# Mutating a minibinder against an immunity protein 63 domain

A phenylalanine on a β-strand of the target, an immunity protein 63 domain-containing protein from the Chryseobacterium group, anchors the site occupied by a 67-residue minibinder. All structures and effects on binding here come from computer prediction, not from measurement.

Target sequence: MWYIFDNSNSIGKKGSEGGIILSDFENSNGARITIEQDGNIAPFSVTIGIYNLMFHTYFCSSQEEAISFREETIEKIDDIFNLLKVDNENRNEEWEINFNHKIEEICKN

Starting binder: QALPADFRRPLIASRRPLSEVLAAAREFFPDDPETVAAIEAAIDEVVEEYGVDPDDPFDGVVVRARR

Modelled complex:
């Protein structure tokens, strides 16, 4: 389940990209997704972390692009957590291909 | 094939220096030192195995070790 990170205390503060945090969500399964404006590299950034698993930043030129990427990525993160519900002993080659594919879909941007 | 018992190293996708990725991770995960330590270890492996300069731009994905 996704909820506002730190009860919105991060909104308006400087984020990891040096910009101002515009949106900040956390997943109860251990993930965070953050949009910043006017960071060091690009007009907008979307930073994604899955605890103990993934860290990636998407750079773009508009707020609309950042929101679109966030909405798409939230679904992919939910899919990753569903894959992680499979017990280790049942994680076969097909599971590994699907899991790596889902992570690569997020990171290819 | 069975996955390693410790299937836990972060995948890092980066289009910037690994030193900047680590700094960003430390700010992004302020209450999760285990995740930061895993990212740092993954970066150290890339630097050591491939001779990457952590201050040069990195255009790759760090994946979980296999074998």
């Amino acid at each position: 389940m996704w909820y506002i990170f730190d009860n919105s205390n991060s909104i308006g503060k400087k984020g990891s990209e040096g910009g101002i945090i515009l949106s900040d969500f956390e997943n109860s399964n251990g993930a965070r997704i953050t949009i910043e404006q006017d960071g060091n590299i690009a007009p907008f950034s979307v930073t994604i972390g899955i605890y103990n698993l993934m860290f990636h930043t998407y750079f773009c030129s508009s707020q609309e692009e950042a929101i679109s990427f966030r909405e798409e990525t939230i679904e992919k993160i939910d899919d990753i957590f569903n894959l992680l519900k499979v017990d280790n002993e049942n994680r076969n080659e097909e599971w590994e291909i699907n899991f790596n594919h889902k992570i690569e879909e997020i990171c290819k941007n | 094939q069975a996955l390693p018992a410790d299937f836990r190293r972060p995948l890092i996708a980066s289009r910037r220096p690994l030193s900047e990725v680590l700094a960003a991770a430390r700010e992004f995960f302020p209450d999760d030192p285990e995740t930061v330590a895993a990212i740092e270890a993954a970066i150290d492996e890339v630097v050591e195995e491939y001779g990457v300069d952590p201050d040069d731009p990195f255009d790759g994905v760090v994946v979980r070790a296999r074998r």

That residue, target Phe55, is surrounded by binder Val21, Ala24, Ala25, Phe28, Phe29 and Ile39, while its backbone pairs with the binder's first strand. Each design mutates the best binder so far, the incumbent, and is compared with it.

## 1. R9F + S14K

Binder Arg9 and Ser14, both on the first strand, have no stable target contacts. The pair of mutations is predicted to strengthen binding and is kept.

The pose shifts, with Phe9 lying along target Asn52, Leu53, Met54 and Phe55, and Lys14 hydrogen bonding to the backbone of target Lys108. An aromatic ring plausibly suits this largely nonpolar stretch, though either mutation could be responsible.

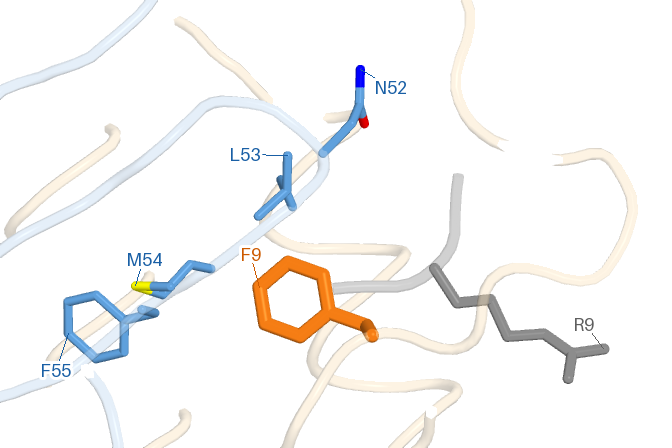
R9F beside target Asn52 to Phe55, with the old side chain gray, the new one orange and target residues blue. Only one of the repeated predictions is pictured each time, with dashes for its possible hydrogen bonds; the text goes by what most predictions agree on, which may be fewer bonds.

## 2. R16W + V61I + R66H

On the first strand, binder Arg16 forms a salt bridge with target Glu17, hydrogen bonds to Thr57 and touches Ile41. Binder Val61 (second strand) and Arg66 (loop) have no lasting partners. Predicted affinity decreases sharply, and the incumbent stands.

Trp16 rests against target Glu17, Ile41 and Phe59 but makes neither polar interaction, a likely cost. Ile61 grazes target Cys107, and His66 meets target Glu96.

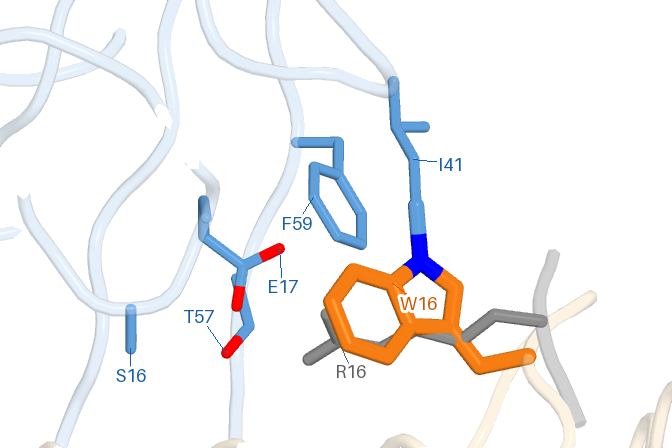
R16W near target Glu17, Ile41, Thr57 and Phe59.

## 3. A2E + P10W

Binder Ala2, in a loop, makes a backbone hydrogen bond to target Arg91, and Pro10, on the first strand, touches target Ile103. The design is predicted to weaken binding and is dropped.

Glu2 adds a hydrogen bond to target Asn88. Trp10 pairs with the backbone of target Leu53 and Phe55 and contacts Met54, Asn100, Ile103 and Glu104. However, binder Leu3 and Phe7 lose hydrophobic contacts, which may outweigh these gains.

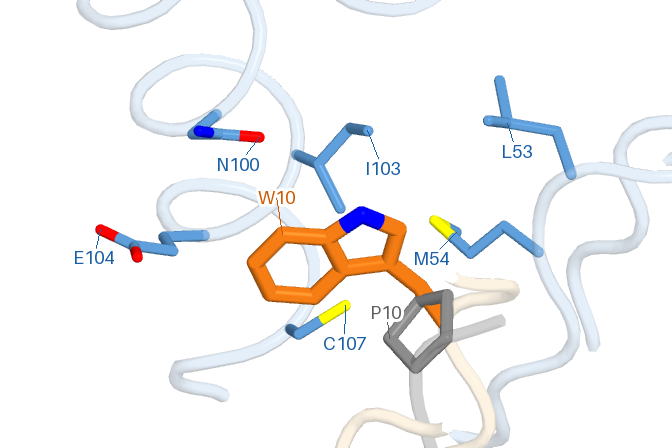
P10W among target Leu53, Met54, Asn100, Ile103 and Glu104.

## 4. L3I + F9L + I12M

Binder Leu3, in a loop, touches target Asn52, Leu53 and Leu84. Phe9 covers target Asn52 to Phe55, and its strand neighbor Ile12 meets target His56 and Cys107. Predicted affinity is much lower, so none is kept.

Ile3 retains only target Asn52, and Leu9 only Leu53 and Met54. Met12 additionally reaches target Lys108, but binder Lys14 loses its bond there. Reduced hydrophobic coverage is a plausible cause.

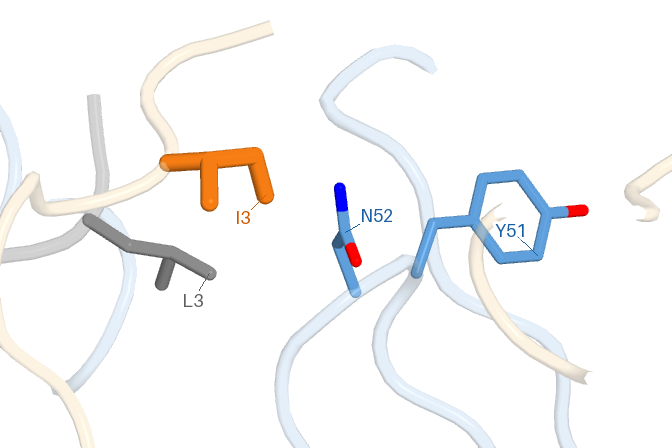
L3I beside target Tyr51 and Asn52, with the old binder laid onto the new pose.

## 5. P10Y + I12G + I39V

Binder Pro10 contacts target Ile103, Ile12 contacts target His56 and Cys107, and Ile39, on the second helix, contacts target Phe55. This combination is predicted to boost binding and becomes the incumbent.

Tyr10 pairs with the backbone of target Leu53 and Phe55, hydrogen bonds to Asn100 and lies against Ile103 and Glu104. Gly12 also bonds to the target's Phe55 backbone, and Val39 keeps its contact.

Proline lacks the amide hydrogen used in strand pairing, so replacing it may help. Yet Trp10 pairs too, suggesting that the tyrosine side chain or the accompanying mutations also matter.

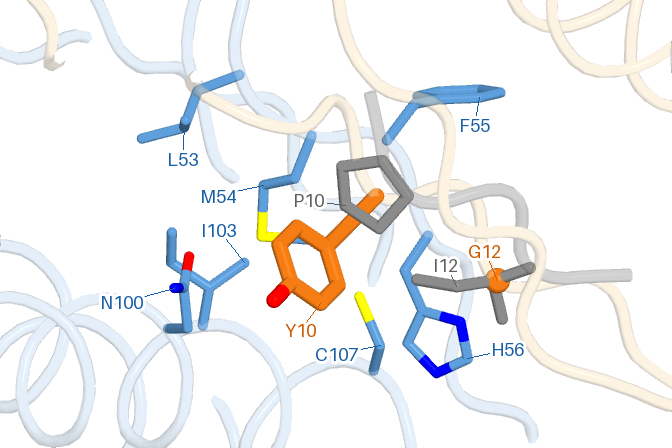
P10Y and I12G near target Leu53, Phe55, His56, Asn100 and Ile103.

## 6. F9R + Y10F + F28W

Binder Phe9 covers target Asn52 to Met54, and Tyr10 pairs with the target strand and bonds to Asn100. Phe28, on the first helix, sits among target Arg32, Thr47, Ile48 and Phe55. The mutations are predicted to diminish binding greatly and are discarded.

No reliable pose emerges, so new contacts cannot be assigned. Removing a ring, deleting a hydroxyl and enlarging a closely surrounded side chain could each contribute.

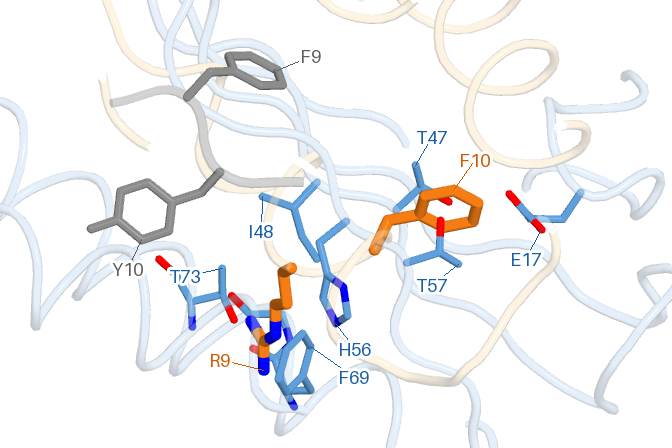
F9R and Y10F laid onto the earlier design's pose, with target residues including Glu17, His56, Thr57 and Phe69.

## 7. A38L

Binder Ala38, on the second helix, has no persistent target contact. Predicted affinity increases, and the mutation is carried forward.

Leu38 reaches target Asn52. This lone change can take the credit, probably because the longer side chain covers surface that alanine cannot reach.

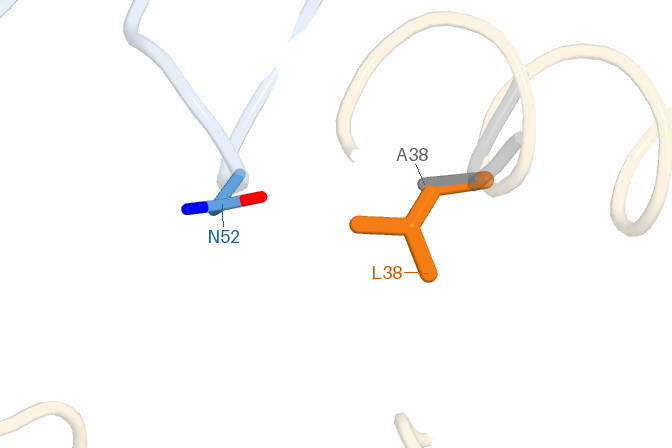
A38L beside target Asn52.

## 8. L11I + E27Q + D32G

Binder Leu11 (first strand) rests on target Phe55, Glu27 (first helix) touches target Ser16, and Asp32 (loop) brushes target Tyr51 and Asn52. Predicted affinity is lower, leaving the incumbent in place.

Gln27 adds a hydrogen bond to the backbone of target Gly15, but Ile11 only skims target Phe55 and Gly32 only skims target Tyr51. Binder Lys14 also loses target Lys108 and Asn109. The β-branched isoleucine may fit less well than leucine.

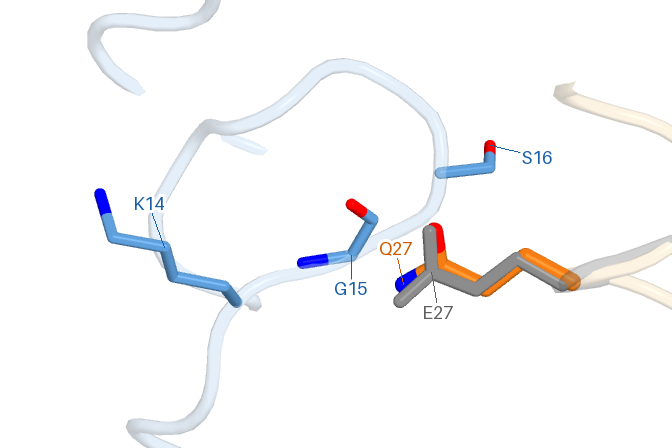
E27Q near target Lys14, Gly15 and Ser16.

## 9. F7L + V61I + V63R

Binder Phe7, in a loop, touches target Leu53. On the second strand, Val61 meets target Cys107 and Val63 has no regular partner. The set is predicted to strengthen binding and is adopted.

Leu7 contacts target Phe99, Ile61 spans target Cys107 and Lys108, and Arg63 forms a salt bridge with target Glu104. All three engage the same target helix, apparently matching both its nonpolar patches and its acidic side chain. V61I also appears in design 2, so it evidently need not be harmful.

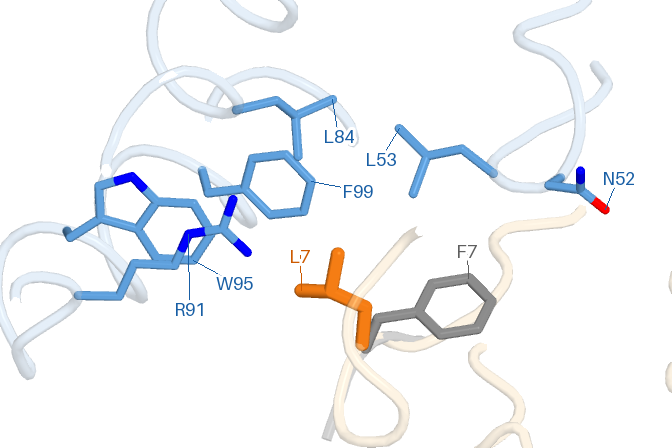
F7L near target Leu53, Trp95 and Phe99.

## 10. R64Y

Binder Arg64, on the second strand, makes no consistent contact with the target. Predicted affinity decreases substantially, and arginine stays.

Tyr64 finds no partner either. Binder Tyr10 trades target Glu104 for Phe99, and binder Arg66 loses a bond to the target's Asn52 backbone. These shifts hardly explain so large a drop; an indirect effect through fold or charge is possible.

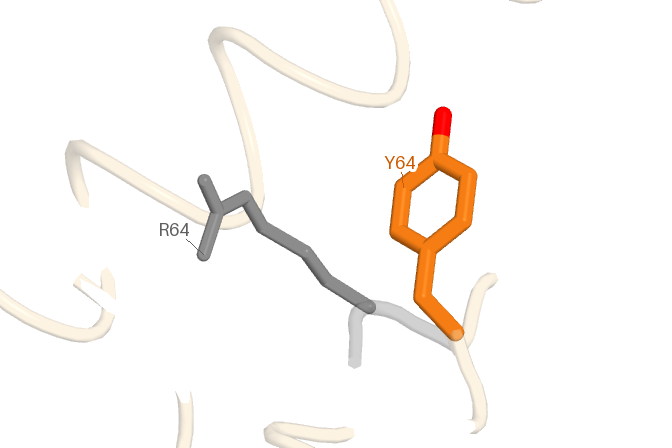
R64Y, with no target residue close enough to be drawn.

## 11. R15N + A24S + E40R

Binder Ala24, on the first helix, touches target Phe55, while Arg15 (first strand) and Glu40 (second helix) lack stable contacts. Predicted affinity is higher, and all three mutations are retained.

Ser24 keeps target Phe55 and hydrogen bonds to Ser16 and Glu17, whereas Asn15 and Arg40 remain unengaged. A small hydroxyl seems well suited to this border between ring and polar loop, although its effect is not isolated.

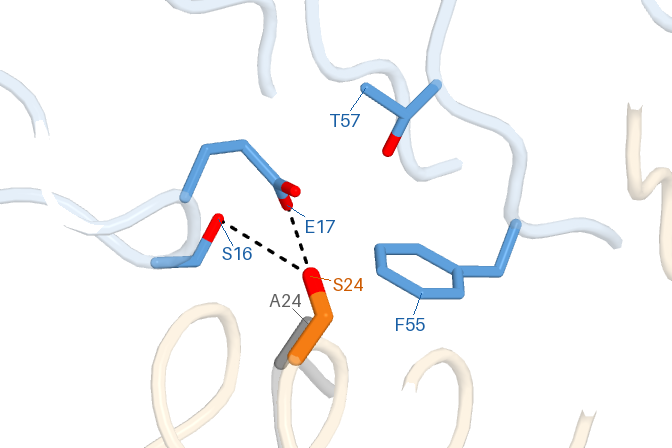
A24S among target Ser16, Glu17, Phe55 and Thr57.

## 12. L38I + R66W

Binder Leu38 and Arg66 both touch target Asn52, and Arg66 also bonds to its backbone. The pair is predicted to diminish binding and is set aside.

Ile38 and Trp66 preserve those interactions, so the local contacts offer no explanation. Losses elsewhere, including binder Val39 against target Phe55, hint at a subtle repacking.

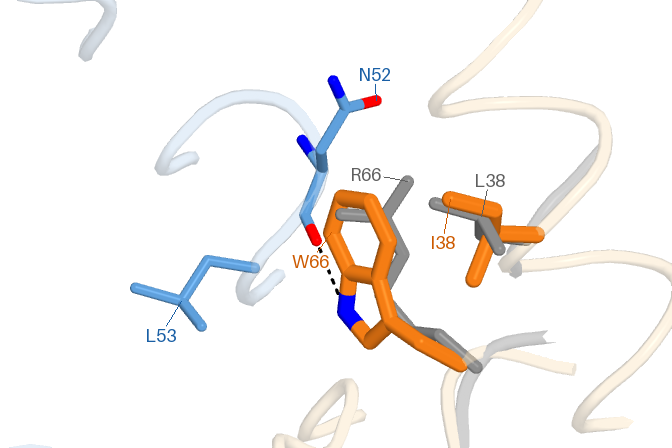
R66W and L38I near target Asn52 and Leu53.

## 13. L11W + E34A

Binder Leu11 lies against target Phe55, and Glu34, on the second helix, against target Asn52. The design is predicted to weaken binding markedly, and the incumbent remains.

Trp11 makes only glancing contact with target Phe55 and Cys107, and Ala34 scarcely reaches target Asn52. As with isoleucine, position 11 loses its close fit, suggesting that shape counts more than bulk.

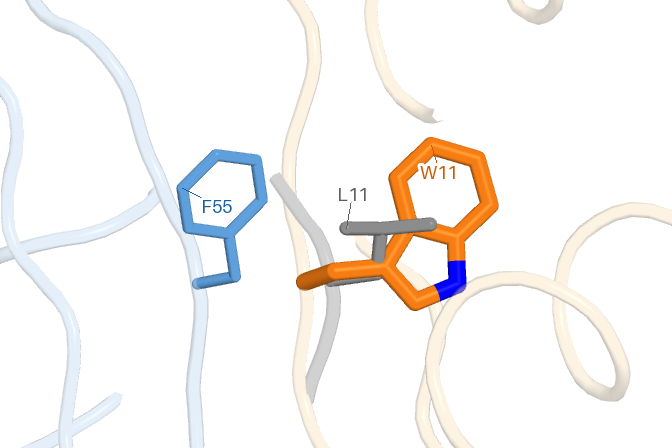
L11W beside target Phe55.

## 14. A2S + F9Y + E34S

Binder Ala2 now has no firm contact, Phe9 covers target Asn52 to Met54, and Glu34 touches target Asn52. Predicted affinity is far lower, and the design is not pursued.

Ser2 stays unengaged. Tyr9 gains target Phe55 and a bond to the Met54 backbone, and Ser34 bonds to target Asn52. Meanwhile binder Leu7, Val39 and Arg63 each lose a packing contact, so the new hydrogen bonds may come at the expense of overall fit.

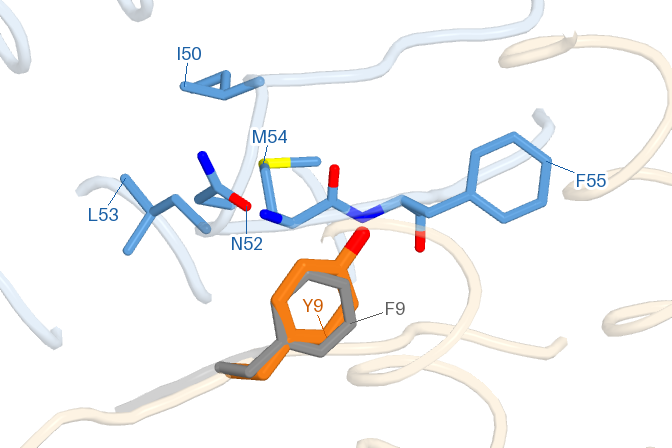
F9Y near target Ile50 and Asn52 to Phe55.

## 15. K14M + F29Y + R63S

Binder Lys14 touches target Asn109, the loop residue Phe29 sits against target Gly49, Tyr51 and Phe55, and Arg63 forms its salt bridge with target Glu104. Predicted affinity decreases steeply, so the incumbent holds.

Met14 keeps its contact. Tyr29 bonds to the backbone of target Gly49 and Ile50 but leaves Tyr51, and Ser63 loses the target altogether. The missing salt bridge and altered ring packing are both plausible causes.

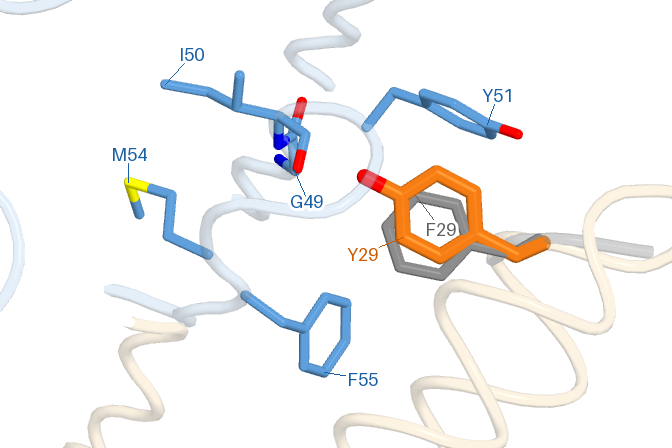
F29Y among target Gly49, Ile50, Tyr51 and Phe55.

## 16. F9I + F28Y + D32E

Binder Phe9 covers target Asn52 to Met54, Phe28 contacts target Ser16, Arg32, Thr47, Ile48 and Phe55, and Asp32 brushes target Tyr51 and Asn52. The mutations are predicted to weaken binding and are not kept.

Tyr28 adds hydrogen bonds around target Thr34, and Glu32 settles against target Tyr51. However, Ile9 retains only target Leu53, while binder Leu11 and Val39 leave target Phe55. The polar gains apparently fail to offset the lost packing.

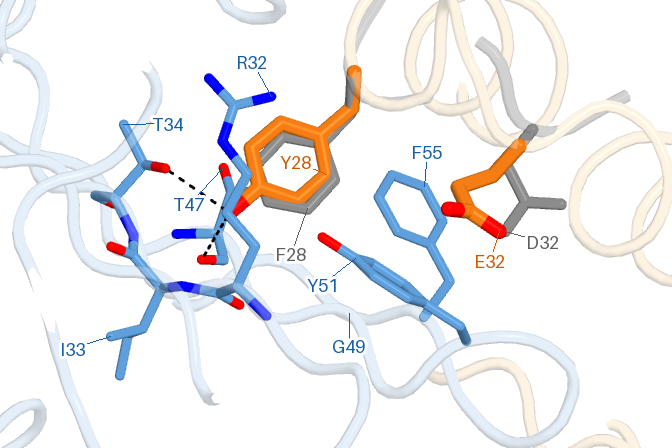
F28Y and D32E near target Arg32, Thr34, Thr47, Tyr51 and Phe55.

## The resulting binder

Design 11 is the best overall, combining the mutations of designs 1, 5, 7, 9 and 11. Its interface is modelled with confidence, and its predicted affinity is much higher than the starting binder's.

Final sequence: QALPADLRFYLGAKNRPLSEVLASAREFFPDDPETVALVRAAIDEVVEEYGVDPDDPFDGIVRRARR

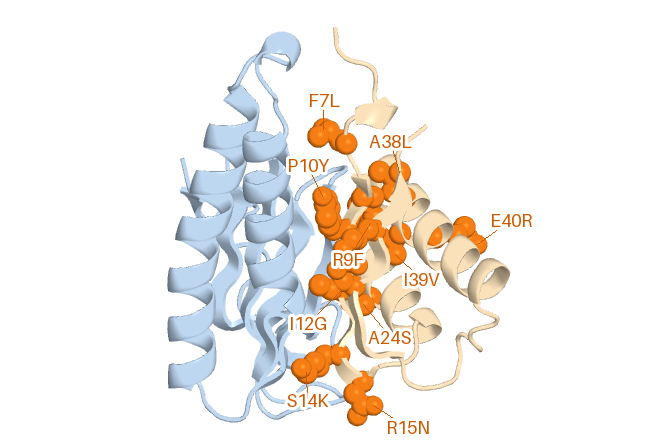
The final complex, with the target pale blue, the binder pale orange and side chains that differ from the start as orange spheres.

## What the target wants

The predictions favor a mostly hydrophobic enclosure of target Phe55, built from binder Leu11, Val21, Ala25, Phe28, Phe29 and Val39. Beside it, they favor phenylalanine at binder position 9, and backbone pairing through Tyr10 and Gly12, with Tyr10 also bonding to target Asn100.

Around this core, the preferred design has arginines at binder positions 16 and 63 for target Glu17 and Glu104, and a small hydroxyl at 24 for target Ser16 and Glu17. Aliphatic side chains extend the interface, with Leu7 against target Trp95 and Phe99, Leu38 against target Asn52, and Ile61 against target Cys107 and Lys108.

The predictions disfavor designs that remove either salt bridge, reshape binder Leu11, replace the phenylalanines at 9, 28 or 29, or introduce tryptophan at the positions tried. Extra hydrogen bonds do not appear to compensate for lost packing. Most of these preferences are inferred from combined mutations; only the benefit of A38L and the large cost of R64Y, away from the contact surface, are isolated.